The target is a globin domain-containing protein from Strongyloidoidea.

Target sequence: MFRHKSSFRSVILKKLTVGHRNTIKNSFAIFQKNGVPNAHNVFLRMFVEYPDYKNVWPQFKTMTEDELKSTPMLWRHATAFVYGLERVIKTMDDDEMMILMISSTAAQHKKWGLNGNHFSTMVHLITDILMEEKGEPDEKYAIMEAWESFYDVLGTLVEY

Starting minibinder sequence: MLFQFDDFNDEEGLEFAKELIKNFLEMAIEDNMSEESFKRSFDMLASFFKGNEELLEELEEAGDKYYAFIKEQRRKQ

The two are predicted to dock like this:
């Protein structure tokens, strides 16, 4: 049920401005040029930096770093992540679709036991890869702010 | 960590997509979504579910329910 939809609507629209959405779309287009390998690196870096985060994924929980690097399962997960994120970003031109998609995504991740710390970690993992590919800083803080707002919305919705 | 499902082809992804359709209909009715906005959103979801007949059938059923709701609302006015 969407008994709290009016509060979710307000949170989503307030935190994800048109400017944020445009910045996310443009920077994701860059990320997506090498999307699946980039996402593979996101998860590999996350599990190296935060080994306990593997516990969210039973299929990865007992794997060493070398096993993670070679397993087809992480490549499959990275593929699913990229296509799922693409679908969410595609809804951002339509307030109603964006609200529906973001609130439904947060509800699903809450069922998996994910929280704001997991989401905030994604911000620097994605933006680090973007900075490695772009090189430079004129847009850096706008890109970081936009992705931070996106994952902050998810973290906020999951925790309430 | 967005979408940990493969293209709605596994059981968990299918369950999420069915919940998404349910939530879409609920939102459209509760927010009294315009027919123009509903059609736009419907078409986007249909594009996401391309190739999955079960999900497309459920989406069509949701569409039927929305238009029945709109017709009833106009009768009451």

Everything said here about structures and binding comes from computational prediction, not from measurement.

The first candidate, Phe3Tyr + Met27Phe + Phe48Thr, is predicted to bind more weakly than the starting design, which remains the parent sequence. In the binder's N-terminal loop, residue 3 moves from the target's Gly84 and Val88 to His77 and Trp112. In helix 1, Phe27 keeps target Leu100 but loses Glu96. In helix 2, Phe48 lies against target Arg87, Thr91 and Met101, whereas the small threonine finds no stable partner, a plausible source of the loss.

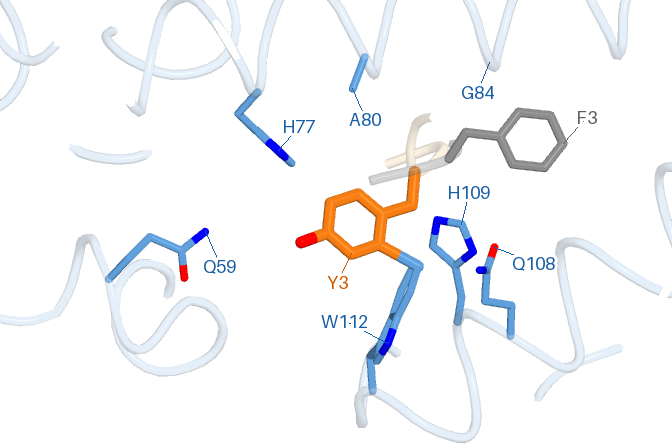
Phe3Tyr near target His77, Gly84 and Trp112, with the old side chain gray, the new one orange and target residues blue. Throughout, dashed lines are the polar contacts of just the one model drawn; the description keeps to bonds found in a majority of the models.

With Phe16Val + Phe48Val, the modelled interface deteriorates sharply. Phe16, in helix 1, covers target Ser104, Thr105 and Gln108, but valine only grazes Gln108. Val48, like threonine before it, makes no lasting contact. Valine is hydrophobic too, so the likely problem is reach.

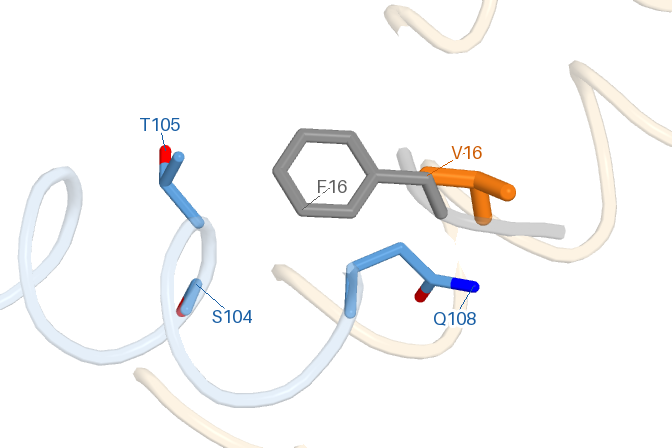
Phe16Val with target Ser104, Thr105 and Gln108.

Leu2Val + Leu45Met leaves predicted binding essentially unchanged, and the parent sequence stays. Loop residue 2 trades target Leu85 for Phe81 and His109, while Met45 in helix 2 rests on target Met97 just as leucine does. Hydrophobic contact is rearranged or preserved, which may explain the tie.

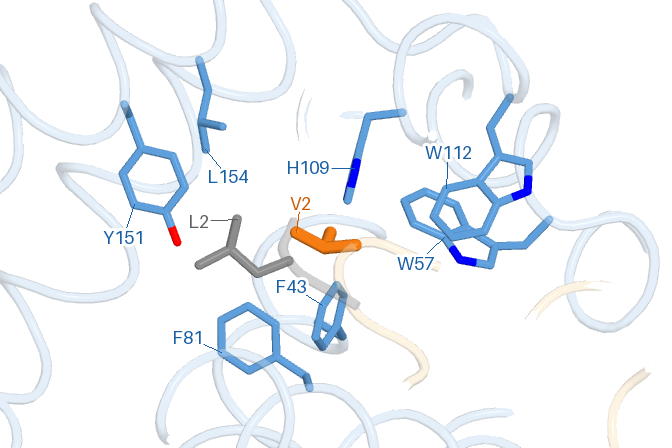
Leu2Val with target Phe81, His109 and their neighbours.

Phe5Val + Glu26Ser is neither a better nor a poorer predicted binder. Loop residue 5 exchanges a glancing contact with target Trp112 for one with Ala80, and helix 1 residue 26 gives up a marginal touch on target Lys5. Neither original side chain appears to contribute much here.

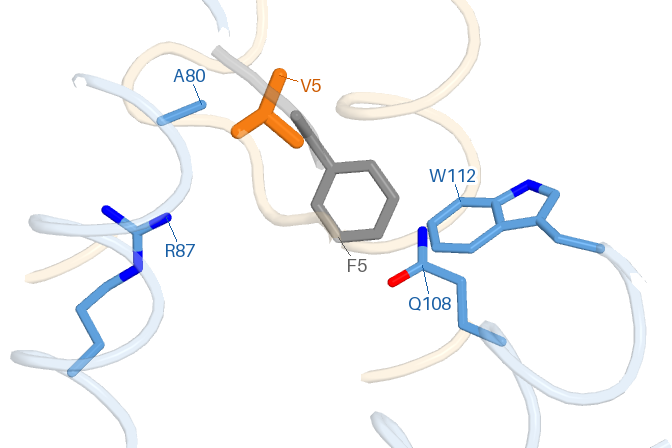
Phe5Val with target Ala80, Arg87 and Trp112.

The modelled interface also holds level with Phe5Asp + Asp7Asn. Asp5 forms a backbone hydrogen bond to target Arg87, but the binder's Gln4 leaves target Trp112, so gain and loss may cancel. Loop residue 7 has no consistent partner in either form. Neither swap is kept.

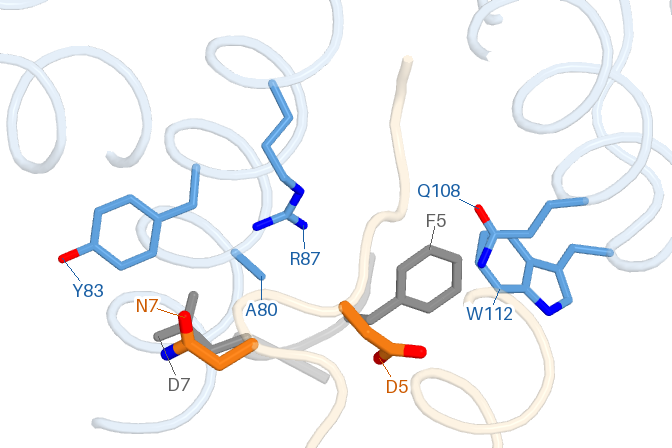
Phe5Asp + Asp7Asn near target Ala80, Arg87 and Trp112.

Leu2His + Glu30Ser makes no appreciable difference to predicted binding. His2 settles against target Phe43 in place of Leu85, and Ser30 in helix 1 drops a faint contact with target Lys5. The loop seems able to accommodate quite different side chains at position 2.

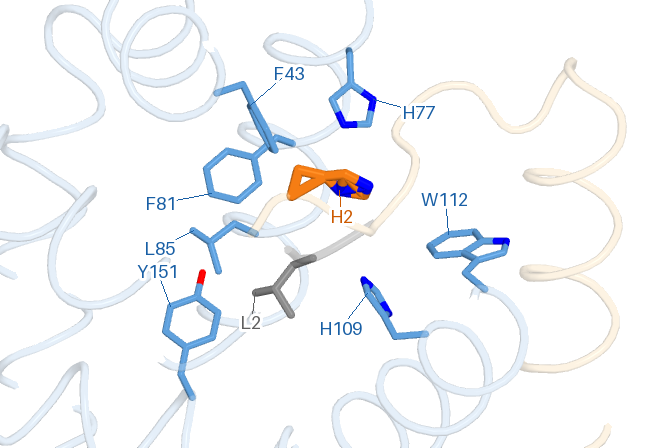
Leu2His with target Phe43, Leu85 and surrounding residues.

Asp6Lys + Glu19Gln + Asn23Asp is predicted to bind more tightly and becomes the parent sequence. In the loop, Asp6 scarcely reaches target Ala80, whereas Lys6 lies along Thr79, Ala80 and Tyr83 and makes a backbone hydrogen bond to Arg87. Lysine's long aliphatic stem may suit this surface. In helix 1, residue 19 stays unengaged, and residue 23 exchanges a hydrogen bond to target Ser104 for contact with Phe2. The binder's Met1 also gains target Gly84, Leu85 and Tyr151. No swap can be credited alone.

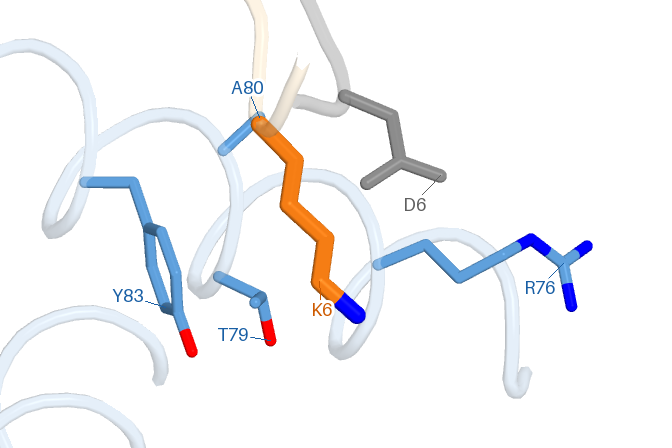
Asp6Lys with target Thr79, Ala80 and Tyr83.

The modelled interface improves with Phe3Ile + Phe48Trp, and both swaps are carried forward. In the parent sequence, Phe3 now contacts target His77, Ala80 and Trp112; isoleucine replaces Ala80 with Trp57 and keeps the backbone hydrogen bond to His109. Trp48 holds target Thr91 and Met101 and takes up Met97 in place of Arg87. A broad indole ring plausibly suits these flexible, nonpolar methionines, though either swap could account for the gain.

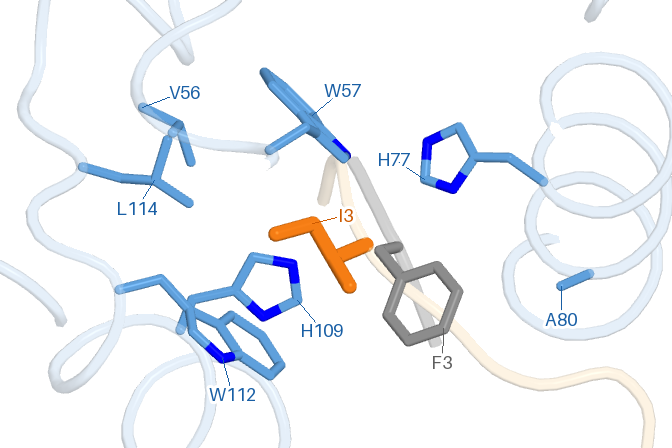
Phe3Ile with target Trp57, His77, His109 and Trp112.

Lys6Phe + Glu12Asp + Arg40Glu is a much poorer predicted binder. Arg40, in helix 2, forms a salt bridge with target Asp94, and glutamate turns that attraction into a meeting of negative charges. Phe6 retains target Tyr83 but loses Thr79 and the backbone hydrogen bond to Arg87. Asp12 in helix 1 gains contact with target Trp112, evidently without compensating.

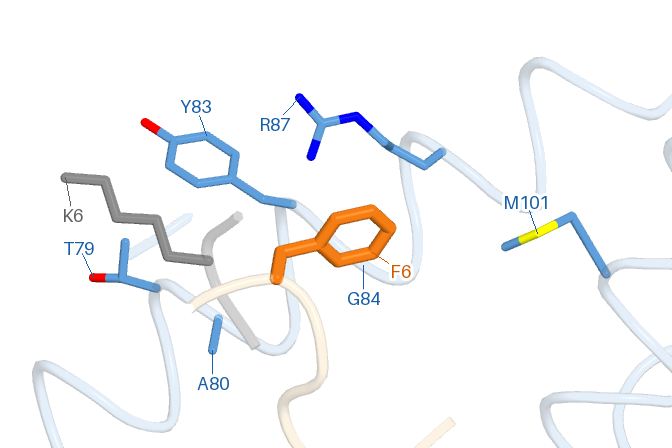
Lys6Phe with target Thr79, Tyr83 and Arg87.

Predicted binding weakens with Gln4Lys + Trp48Phe, and the binder shifts on the target. Gln4 touches target Gly84 and hydrogen-bonds to Arg87, whereas Lys4 sits among Trp57, His77 and Trp112, the site Ile3 occupies in the parent sequence. The binder's Met1 loses target Gly84, Leu85 and Tyr151, and Phe48 gives up Met97 for Arg87 and Lys90. Either the displaced loop or the smaller ring could be responsible.

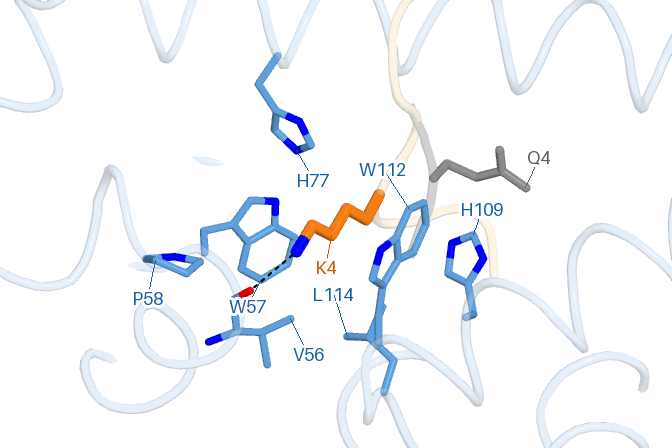
Gln4Lys with target Trp57, His77 and Trp112, the old binder laid onto the new pose.

Phe5Trp + Met27His + Ser41Pro is predicted to bind far more weakly. Trp5 turns to target Trp112, abandoning Arg87. His27 keeps target Leu100 and hydrogen-bonds to Lys5, but loses methionine's contacts with His4 and Glu96. Pro41 still touches target Met97, yet proline lacks a backbone hydrogen-bond donor and may strain helix 2, a cost the contacts would not reveal.

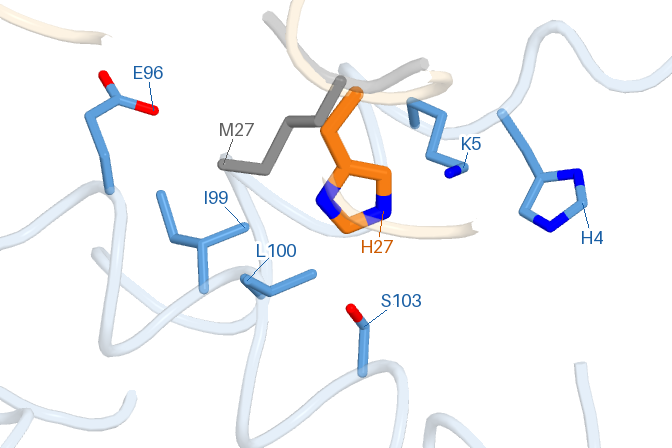
Met27His with target His4, Lys5, Glu96 and Leu100.

Under Met1Leu + Phe8Lys + Ser41Tyr, the modelled interface deteriorates markedly and the pose moves. Leu1 keeps target Leu85 and Thr105, but its backbone bonds to His109 instead of Tyr151, while the binder's Leu2 loses its own bond to His109. In the loop, Lys8 forfeits phenylalanine's contact with target Arg87, a fellow positive charge. Tyr41 adds target Asp94 and Glu96 to Met97, but its bulk may push the binder out of place.

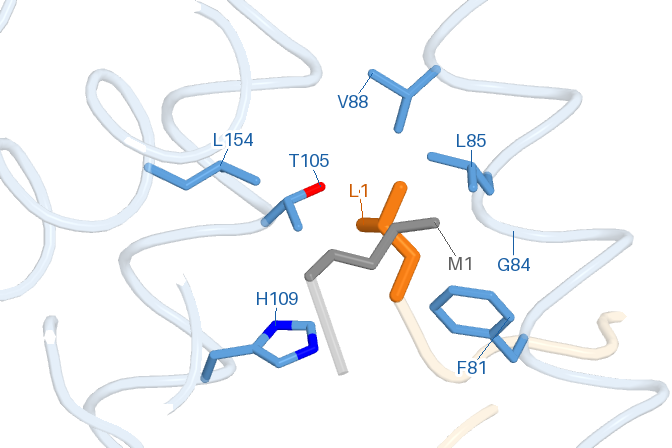
Met1Leu with target Gly84, Leu85, Thr105 and His109.

Phe24Val + Arg40Asn gives a poorer predicted binder. Val24 in helix 1 still meets target Leu100, though with a smaller side chain. Asn40, short and neutral, hardly reaches target Asp94, and the lost salt bridge is the more evident explanation, although it is not isolated.

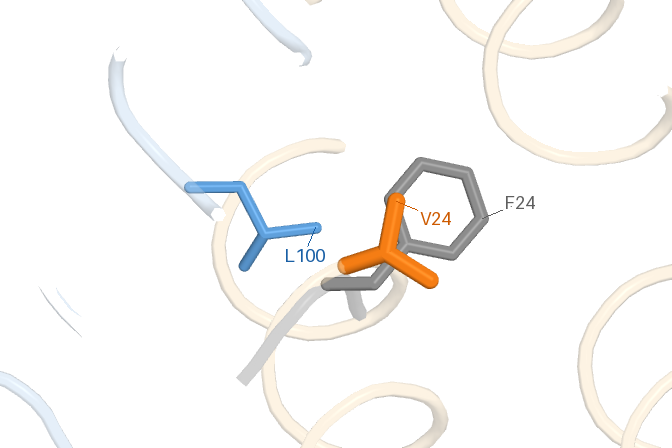
Phe24Val with target Leu100.

Asp10Tyr + Leu20Ser + Arg40Lys is predicted to bind much more weakly, and no reliable bound arrangement emerges. In the parent sequence, loop residue Asp10 has no steady partner, Leu20 in helix 1 covers target Leu100 and Met101, and Arg40 pairs with target Asp94. Since lysine preserves the charge, putting polar serine on a hydrophobic patch is the likelier cause, but there are no new contacts to confirm it.

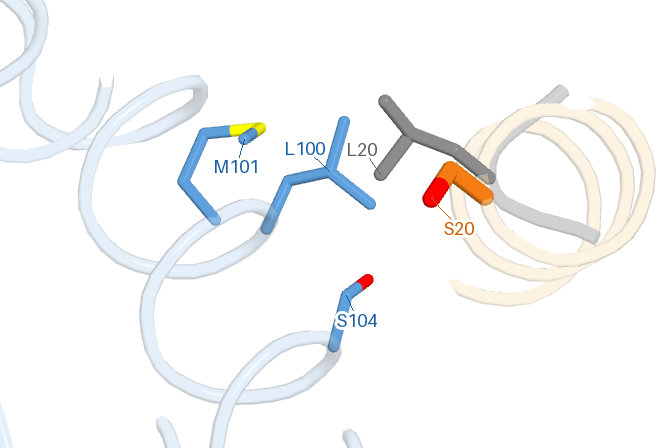
Leu20Ser with target Leu100, Met101 and Ser104.

Gln4Gly + Asp7Ser is a better predicted binder and takes over as the parent sequence. Gly4 surrenders the hydrogen bond to target Arg87 and only brushes Ala80, Phe81 and Gly84, while residue 7 skims Arg87 before and after. The binder's Phe5, however, gains a backbone-to-backbone hydrogen bond with target Ala80. Glycine's small size and flexibility may let the loop settle closer, though serine could contribute too.

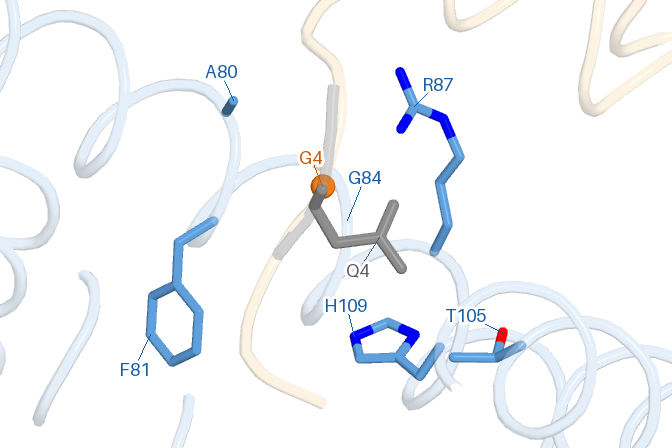
Gln4Gly with target Ala80, Phe81, Gly84 and Arg87.

With Leu2Ile + Leu20Ala, predicted binding weakens greatly, and the parent sequence stands. Leu2 by now nestles against target Trp57, Phe119 and Met122, with a backbone hydrogen bond to His109; isoleucine has only fleeting contact with His77, Phe81 and Gly84. Ala20 loses target Met101 and barely reaches Leu100, and the binder's Asp23 loses a hydrogen bond to target Ser104. The earlier tolerance at position 2 and the result with Ser20 point towards Leu20, though the loop may have become more selective.

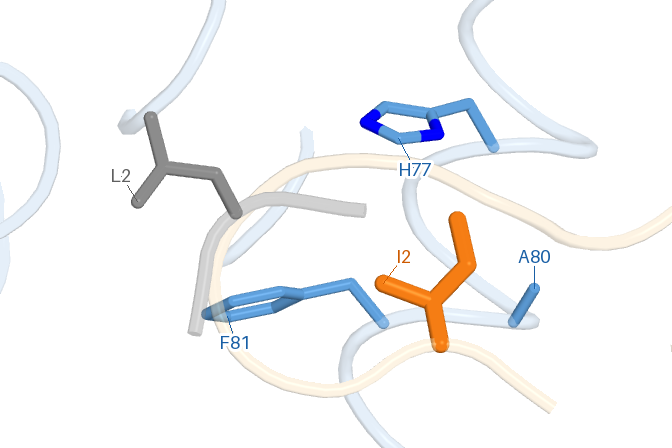
Leu2Ile with target His77, Ala80 and Phe81, the old binder laid onto the new pose.

The best design overall carries Phe3Ile + Gln4Gly + Asp6Lys + Asp7Ser + Glu19Gln + Asn23Asp + Phe48Trp. It is a far better predicted binder than the starting design, and its interface is modelled with confidence.

Final sequence: MLIGFKSFNDEEGLEFAKQLIKDFLEMAIEDNMSEESFKRSFDMLASWFKGNEELLEELEEAGDKYYAFIKEQRRKQ

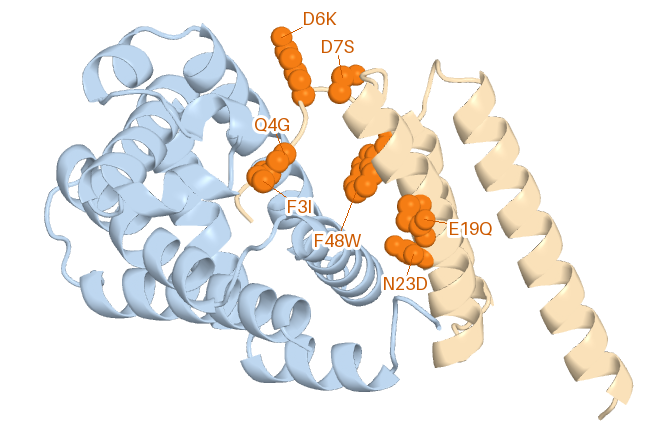
The final complex, with the target pale blue, the binder pale orange and side chains that differ from the start as orange spheres.

For this target, the predictions favor a close-fitting N-terminal loop supported by two helices with large nonpolar side chains. In the loop, Met1, Leu2 and Ile3 fill a largely aromatic site formed by target Phe81, Leu85, Trp57, His77, Trp112 and Phe119, with backbone hydrogen bonds to Tyr151 and His109. Glycine at binder position 4 and lysine at 6 accompany backbone bonding to target Ala80 and Arg87, and Phe8 rests on that arginine.

On the helices, the predictions favor aromatic rings at binder positions 16 and 24, leucine at 20, methionine at 27 and tryptophan at 48, together covering the target's surface around Thr91, Met97, Leu100, Met101 and Ser104. Charges complete the edges: binder Arg40 pairs with target Asp94, and in the final model binder Asp23 pairs with target Arg3.

The predictions argue against small side chains at binder positions 16, 20 and 48, rings at 27, proline or tyrosine at 41, and replacing Arg40, particularly with an acid. Because every candidate combines swaps, these preferences are inferences, best supported at positions 20, 40 and 48, where different substitutions point the same way.